A helical tryptophan is the landmark of this site. The target is a DUF72 domain-containing protein, and around the tryptophan it offers other aromatic residues, exposed backbone and several charged side chains. The binder is a 70-residue minibinder. Every structure and every verdict on binding here was computed; none was measured in a lab.

Target sequence: RYAARLGSVEINTSFYRPHLPTTYARWACSVPTYFRFAVKLPRTITHELRLEGCEDALDAFLGQCQHLGDRLGCLLVQLPPSLAHDASRDRCFFEYLRQRHAGHVAVEPRHASWQAAQSMLMDLCI
Starting binder: NDFPPFRLEKEAEDDDGGRMRAVLEAETRDEVRQLIRAIENMLEDIEGVPSPNYIKFLREALEELKEALQ

Co-folded model of the target and the binder:
């Protein structure tokens, strides 16, 4: 393809509260076709459940934001500063996510121990 | 079309100590108007969410888009 147009904006209100599928669909329809959204995972998953036992919450979130359709460009996983890396917990979480979302995933760890997670994230194309 | 291409790259601190980013590109006045309506709709849909930095961020982007229409 020749030069591709770039357009993106982060949706981070999803961190604080769920949005209806119809809201996501409306946002997708209101932007040009080349435009992509980055959607932040809810704080329930990252800050309250801390990546553990969050299958139902993740399924609900994905069921909502997938209504962005082809405008969904990236999922943002912003982690609390207090969440240290745990090899089995984090692999379990990101494997579950990757089985349900093939698109881009960006992780923003804020605890230094996540330096050890690099190979696991690369294995999962994150 | 006598409209020069529009591009805005914007980055700011979000409400939780992270960063947020937007890249807005448009080649026509109609695309700028489309982006204006999109941001206005988002601002209406997020009313009541405790995101003052995010709301300011979207409003600043909205003003840049409106200025591009002159």
């Amino acid at each position: 393809r020749y030069a591709a147009r770039l357009g993106s904006v982060e949706i981070n209100t999803s961190f604080y509260r769920p949005h209806l599928p119809t809201t996501y669909a409306r946002w997708a329809c209101s932007v040009p076709t080349y435009f992509r959204f980055a959607v932040k995972l809810p704080r329930t998953i990252t800050h309250e459940l801390r990546l553990e036992g969050c299958e139902d919450a993740l399924d609900a979130f994905l069921g909502q934001c997938q209504h962005l359709g082809d405008r969904l460009g990236c999922l943002l996983v912003q982690l609390p500063p207090s969440l240290a890396h745990d090899a089995s917990r984090d692999r379990c979480f990101f494997e579950y996510l990757r089985q349900r979302h093939a698109g881009h995933v960006a992780v923003e760890p804020r605890h230094a121990s996540w330096q050890a997670a690099q190979s696991m994230l690369m294995d999962l194309c994150i | 079309n006598d409209f020069p291409p529009f591009r805005l790259e914007k980055e700011a601190e979000d409400d939780d100590g992270g960063r947020m980013r937007a890249v807005l590109e448009a080649e026509t006045r109609d695309e700028v108007r489309q982006l204006i309506r999109a941001i206005e709709n988002m601002l209406e849909d997020i009313e009541g969410v405790p995101s003052p930095n995010y709301i300011k961020f979207l409003r600043e982007a909205l003003e840049e888009l409106k200025e591009a229409l002159q």

In the starting model, three binder residues met the target's W27: M42 and D45 on helix 1, and I46 in the loop after it. Binder strand 2 ran past target residues L6, S8 and V9. Binder Y54, on helix 2, reached E10, N12 and T13. Each step below altered the best design so far, called the reference.

### Step 1: V23I, L24P, I46A

I'd call V23I, L24P and I46A, made together, neutral for predicted binding to the target, so the reference stayed as it was. On strand 2, V23 had packed on target L6; I23 lost that packing but kept its backbone pairing with S8. L24 had packed on F35, which P24 only grazed. In the loop, A46 gave up I46's packing on T13 and W27. Binder E31 gained contacts with P32 and Y34, which may have offset the losses.

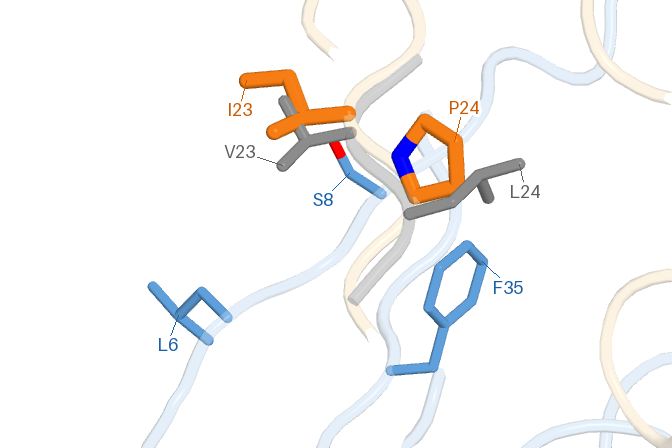
V23I and L24P near target L6, S8 and F35, with old side chains in gray, new ones in orange and target residues in blue. In every panel, a dashed line is a polar contact in that particular model; the text counts only contacts that most of the models share.

### Step 2: L24K

L24K vs. the reference: predicted weaker, and not kept. L24 on strand 2 had packed on the target's F35. The model could not place K24 reliably, so no replacement contact can be named. A likely reason is that a charged lysine is a poor partner for a nonpolar phenylalanine.

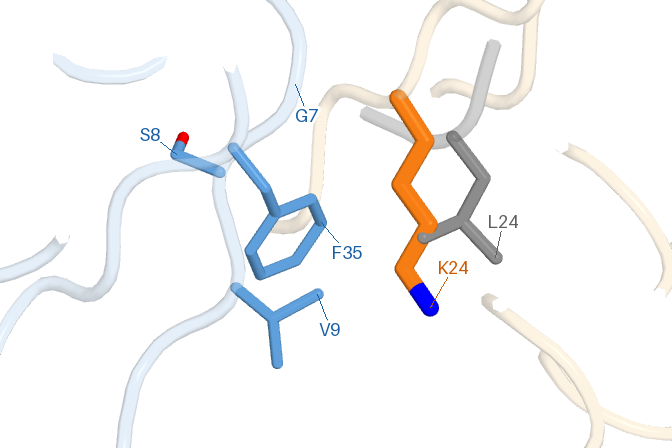
L24K near target G7, S8, V9 and F35.

### Step 3: D16N, Q34M

The sequence containing D16N and Q34M was predicted to bind the target more tightly, and both mutations were carried forward. In its loop, N16 kept D16's packing on F15 and its backbone hydrogen bond to R110, while exchanging a hydrogen bond to Y16 for ones to H47 and Q78. On helix 1, Q34 had hydrogen-bonded to the backbone of S30 and V31; M34 lost those bonds but still packed on V31 and P32. Methionine plausibly suits that nonpolar pair, though the step can't divide the credit.

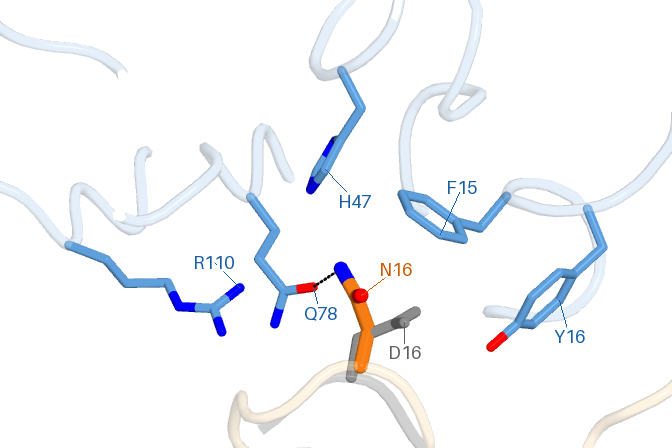
D16N near target F15, Y16, H47, Q78 and R110.

### Step 4: G18Y, L24N

Logged G18Y with L24N. Predicted affinity for the target: worsened, so neither was kept. In the loop before strand 2, G18 had only grazed the target, whereas Y18 packed on Q78 and R110 and hydrogen-bonded to H47 and the backbone of L79. Meanwhile N24 lost L24's packing on F35, and binder D14 and N16 both lost hydrogen bonds to Q78. The tyrosine's new contacts perhaps came at its neighbours' expense.

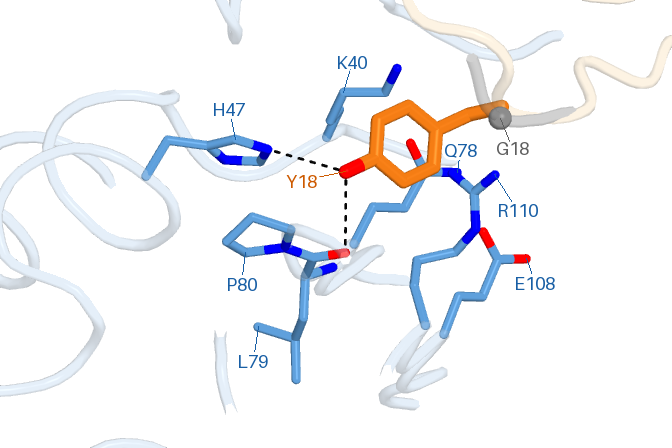
G18Y near target K40, H47, Q78, L79, P80, E108 and R110.

### Step 5: R19M, M34A

I'd call R19M plus M34A a loser for predicted binding to the target; the reference stood. R19, on strand 2, had lain near the acidic E10 and E108, and M19 brought no charge to that spot. On helix 1, A34 kept the packing on P32 but lost V31. The smaller alanine probably covered less nonpolar surface, but either mutation could have done the harm.

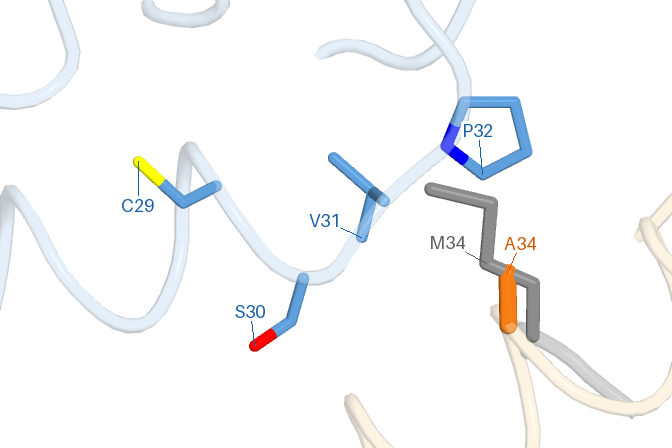
M34A near target C29, S30, V31 and P32.

### Step 6: D15Y, L58K

D15Y and L58K vs. the reference: predicted far weaker, and dropped. Y15, in the loop before strand 2, grazed the target's Y16 just as D15 had. On helix 2, K58 gained a hydrogen bond to the backbone of E10, where L58 had merely brushed V9. The larger change was at binder D14, which lost its salt bridge with K40 and its hydrogen bond to Q78. Losing that charge pairing may explain part of the drop.

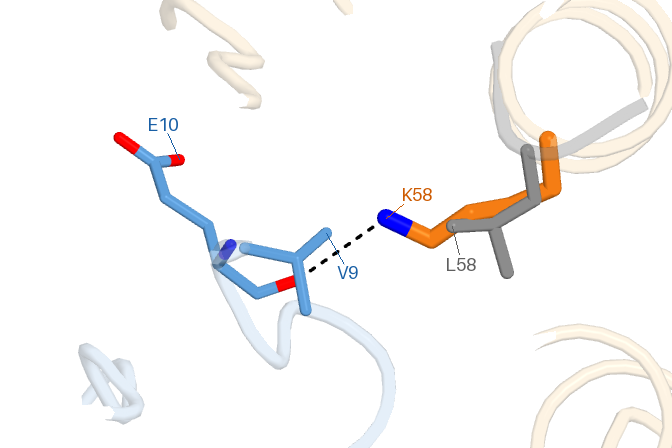
L58K near target V9 and E10.

### Step 7: L24R, E44S, D45E

The sequence containing L24R, E44S and D45E was predicted to bind the target more loosely, and the reference held. R24 packed on G7 instead of F35. S44, on helix 1, only grazed R26. E45 kept D45's salt bridge with R26 and packing on T23 and W27, added a salt bridge with R17, and lost the hydrogen bond to W27. As with L24K, a charged side chain probably suited F35 poorly, though three mutations share the blame.

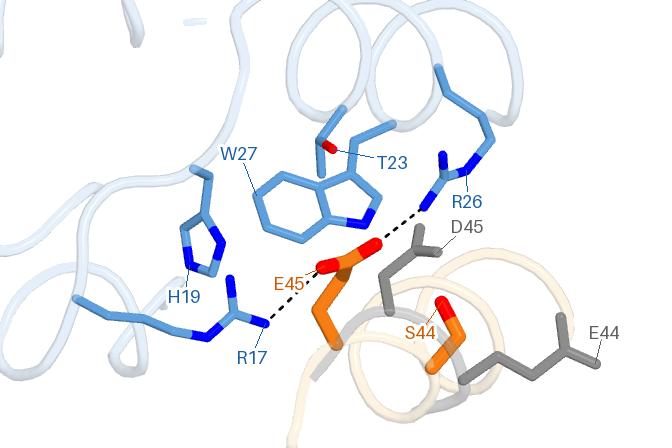
D45E and E44S near target R17, H19, T23, R26 and W27.

### Step 8: N16D, N41Y

Logged N16D with N41Y. Predicted affinity for the target: worsened, so both were discarded. D16 regained the hydrogen bond to Y16 and made a salt bridge with K40, but lost the bonds to H47 and Q78. On helix 1, Y41 packed on R26 and S30, where N41 had hydrogen-bonded to S30. These contacts look respectable, and they don't explain the result.

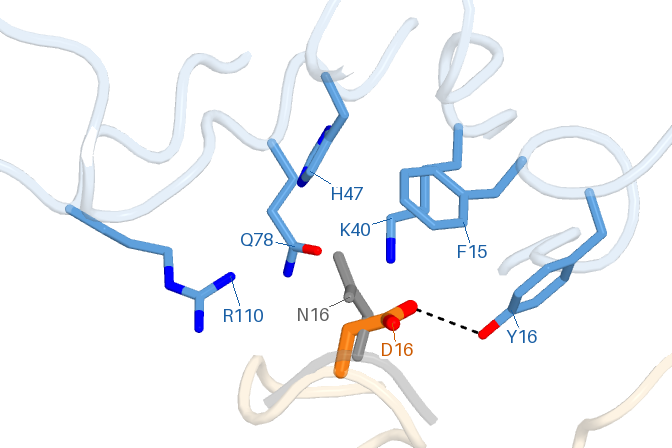
N16D near target F15, Y16, K40, H47, Q78 and R110.

### Step 9: E25V

I'd call E25V a winner for predicted binding to the target, and it joined the reference. On strand 2, E25's side chain had hydrogen-bonded to the backbone of L6. V25 gave that up and packed on R5 and Y34, while its backbone kept the hydrogen bond to Y34. With only one mutation made, the predicted gain belongs to it. Uncharged valine may simply sit more comfortably against Y34's ring.

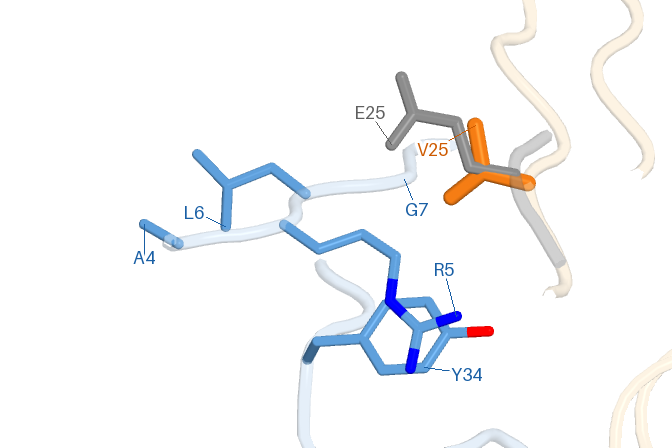
E25V near target A4, R5, L6, G7 and Y34.

### Step 10: N16G, V25E

N16G and V25E vs. the reference: predicted weaker, and neither was kept. G16 retained the backbone hydrogen bond to R110 but, having no side chain, lost the packing on F15. E25 recovered its hydrogen bond to the backbone of L6 and gave up valine's packing on R5 and Y34. This fits the previous step, although N16G may have contributed.

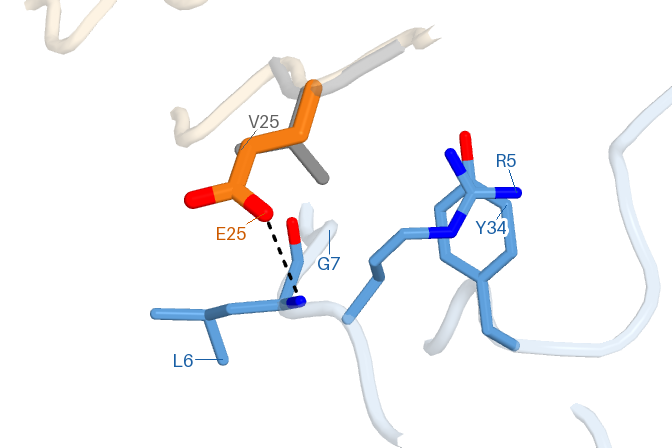
V25E near target R5, L6, G7 and Y34.

### Step 11: A22L, V25E, P50E

The sequence containing A22L, V25E and P50E was predicted to bind the target more loosely, so the reference stayed. L22 still packed on V9 from strand 2. E25 kept only its backbone hydrogen bond to Y34. In the loop before helix 2, P50 had packed on Y16, while E50 made no steady contact. Losing nonpolar packing at positions 25 and 50 is a plausible cause, but the two can't be separated.

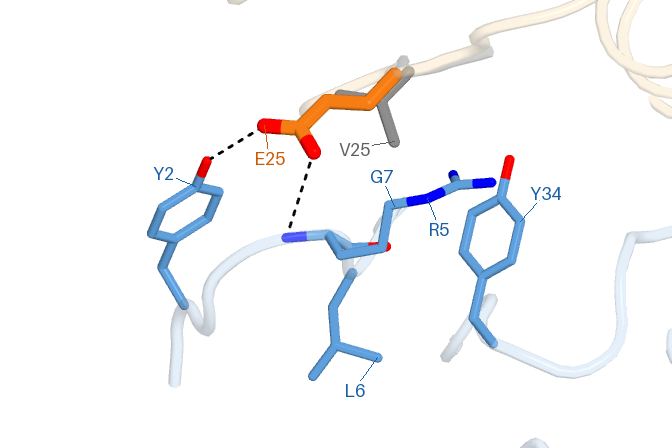
V25E near target Y2, R5, L6, G7 and Y34.

### Step 12: A22V

Logged A22V. Predicted affinity for the target: maintained, with the reference unchanged. V22 packed on V9 just as A22 had. Nearby, binder R21 gained a backbone hydrogen bond to E10, while V25 lost its packing on Y34. One small nonpolar side chain replaced another, which probably explains why so little changed.

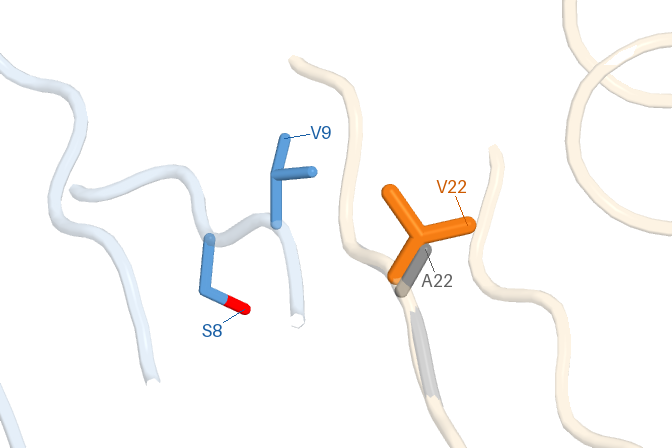
A22V near target S8 and V9.

### Step 13: E27P, E47D

I'd call E27P with E47D neutral for predicted binding to the target, and neither was adopted. In the loop before helix 1, E27 had formed salt bridges with R1 and R5; P27 only grazed Y34. Binder E31 lost its salt bridge with R5 too. After helix 1, E47 had brushed R17, and D47 made no steady contact. Exposed salt bridges often contribute little, which may be why these losses went unpunished.

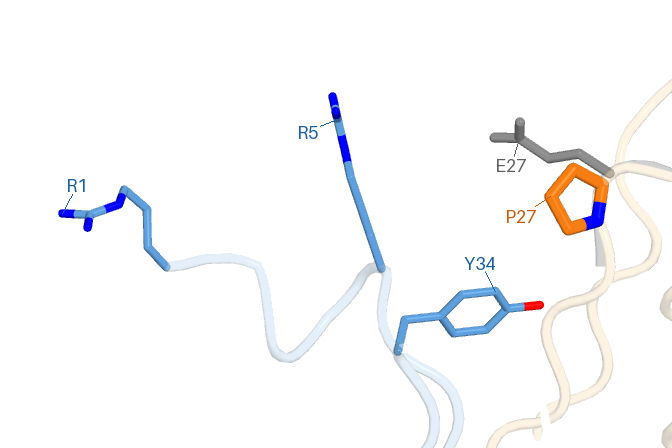
E27P near target R1, R5 and Y34.

### Step 14: D2N, N41I

D2N and N41I vs. the reference: predicted stronger, and both were carried forward. Position 2, in the binder's opening loop, touched nothing before or after. On helix 1, N41 had only grazed W27 and S30, whereas I41 packed on R26. Isoleucine may cover the nonpolar part of that long arginine side chain, but the pair was never split.

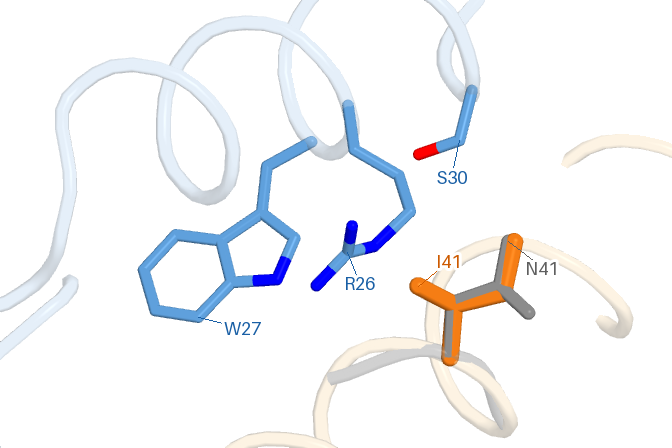
N41I near target R26, W27 and S30.

### Step 15: R19V, E67A

The sequence containing R19V and E67A was predicted to bind the target with unchanged tightness, so the reference remained. R19 had grazed E10 and E108; V19 grazed only E10. Position 67, on helix 2, made no steady contact either way. Binder N16 lost its hydrogen bond to H47. With so little contact at either mutated position, a flat result is unsurprising.

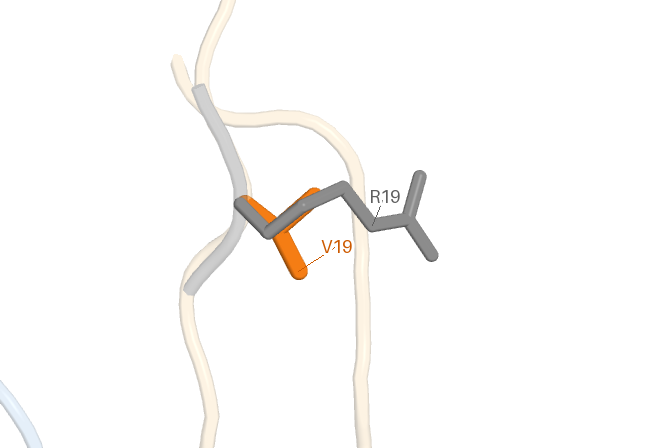
R19V, with no target residue close enough to be drawn.

### Step 16: P5G, I41L, S51A

Logged P5G, I41L and S51A. Predicted affinity for the target: improved, and all three entered the reference. Position 5, in the opening loop, had no steady contact before or after. L41 packed on R26 as I41 had. In the loop before helix 2, S51 had grazed T13 and Y16, while A51 packed on Y16. Binder D45 also gained a salt bridge with R17, though N16 lost its hydrogen bonds to H47 and Q78. Nonpolar alanine may suit Y16's ring, but the credit stays shared.

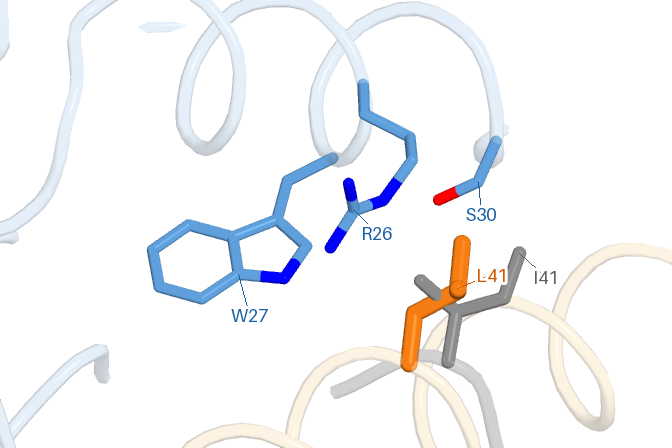
I41L near target R26, W27 and S30.

### Step 17: Y54F

I'd call Y54F a loser for predicted binding to the target, and it was dropped. On helix 2, Y54 had packed on E10, N12 and T13 and hydrogen-bonded to the backbone of E10 and N12. F54 kept all the packing but lost both hydrogen bonds. Phenylalanine differs from tyrosine only by lacking the hydroxyl, so that group probably earned its place.

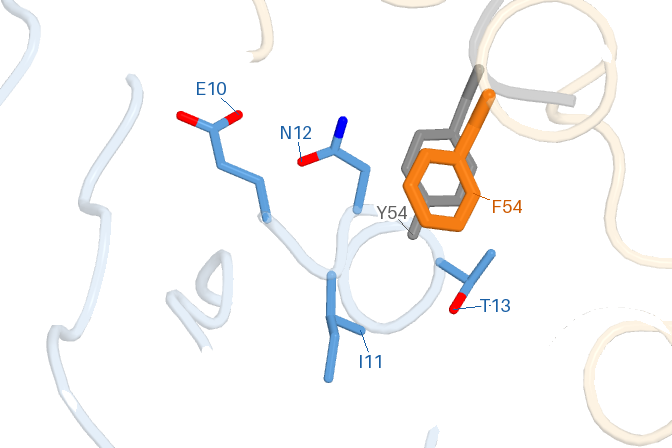
Y54F near target E10, I11, N12 and T13.

### Step 18: R21Y, A38L, L41E

R21Y, A38L and L41E vs. the reference: predicted weaker, and all were rejected. On strand 2, Y21 lost R21's backbone hydrogen bond to E10. On helix 1, L38 packed widely, on W27, S30, V31 and F37, and E41 added a salt bridge with R26. Elsewhere, E31 lost its salt bridge with R5 and L35 its packing on P32. The bulkier leucine may have disturbed how the helix sat, but the step can't isolate it.

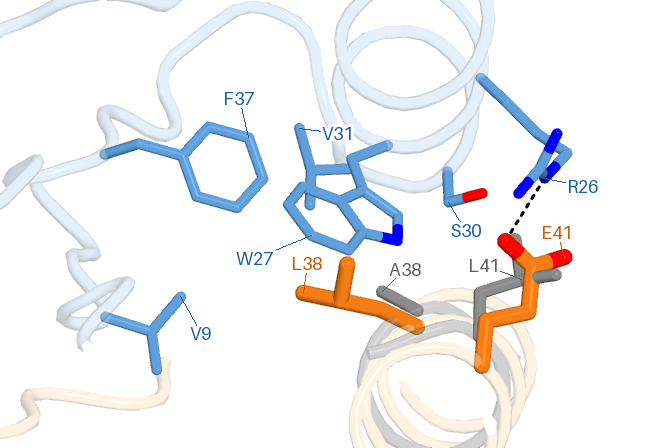
A38L and L41E near target V9, R26, W27, S30, V31 and F37.

### What this target wants

The design reached at step 16 finished as the overall best, predicted far stronger than the start. It carries D2N, P5G, D16N, E25V, Q34M, N41L and S51A.

Final binder: NNFPGFRLEKEAEDDNGGRMRAVLVAETRDEVRMLIRAIELMLEDIEGVPAPNYIKFLREALEELKEALQ

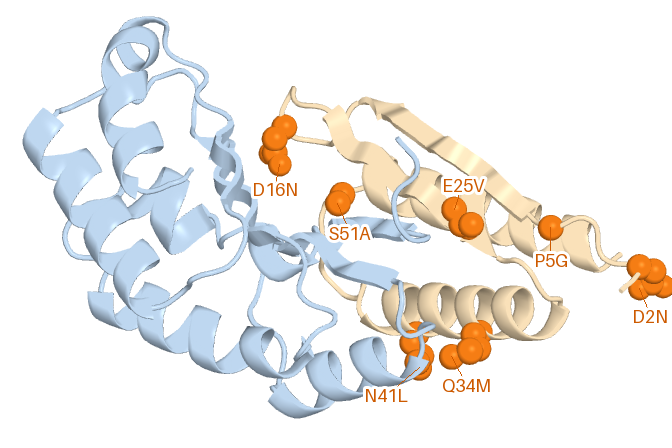
The whole final complex, with the target in pale blue, the binder in pale orange and the side chains that differ from the start as orange spheres.

The clearest lessons come from mutations tested alone. The predictions favor tyrosine at binder position 54, where it both packs and hydrogen-bonds to the target's backbone. They favor valine over glutamate at 25, against R5 and Y34. They disfavor lysine at 24, beside F35; arginine and asparagine also lost there in combinations, while proline came through a neutral one. At 22, alanine and valine did equally well.

Other lessons are less certain because mutations came together. Methionine at 34 looks suited to V31 and P32, and isoleucine or leucine at 41 to R26. Asparagine at 16 appeared in winning designs, and aspartate and glycine there in losing ones. Small nonpolar residues at 50 and 51 seem to suit Y16. D14, which pairs with K40, looks worth protecting.

The predictions also warn against chasing contacts for their own sake. Tyrosine at 18, leucine at 38 and glutamate at 41 all gained contacts within designs that came out weaker. The salt bridges from E27, by contrast, were lost without a predicted penalty.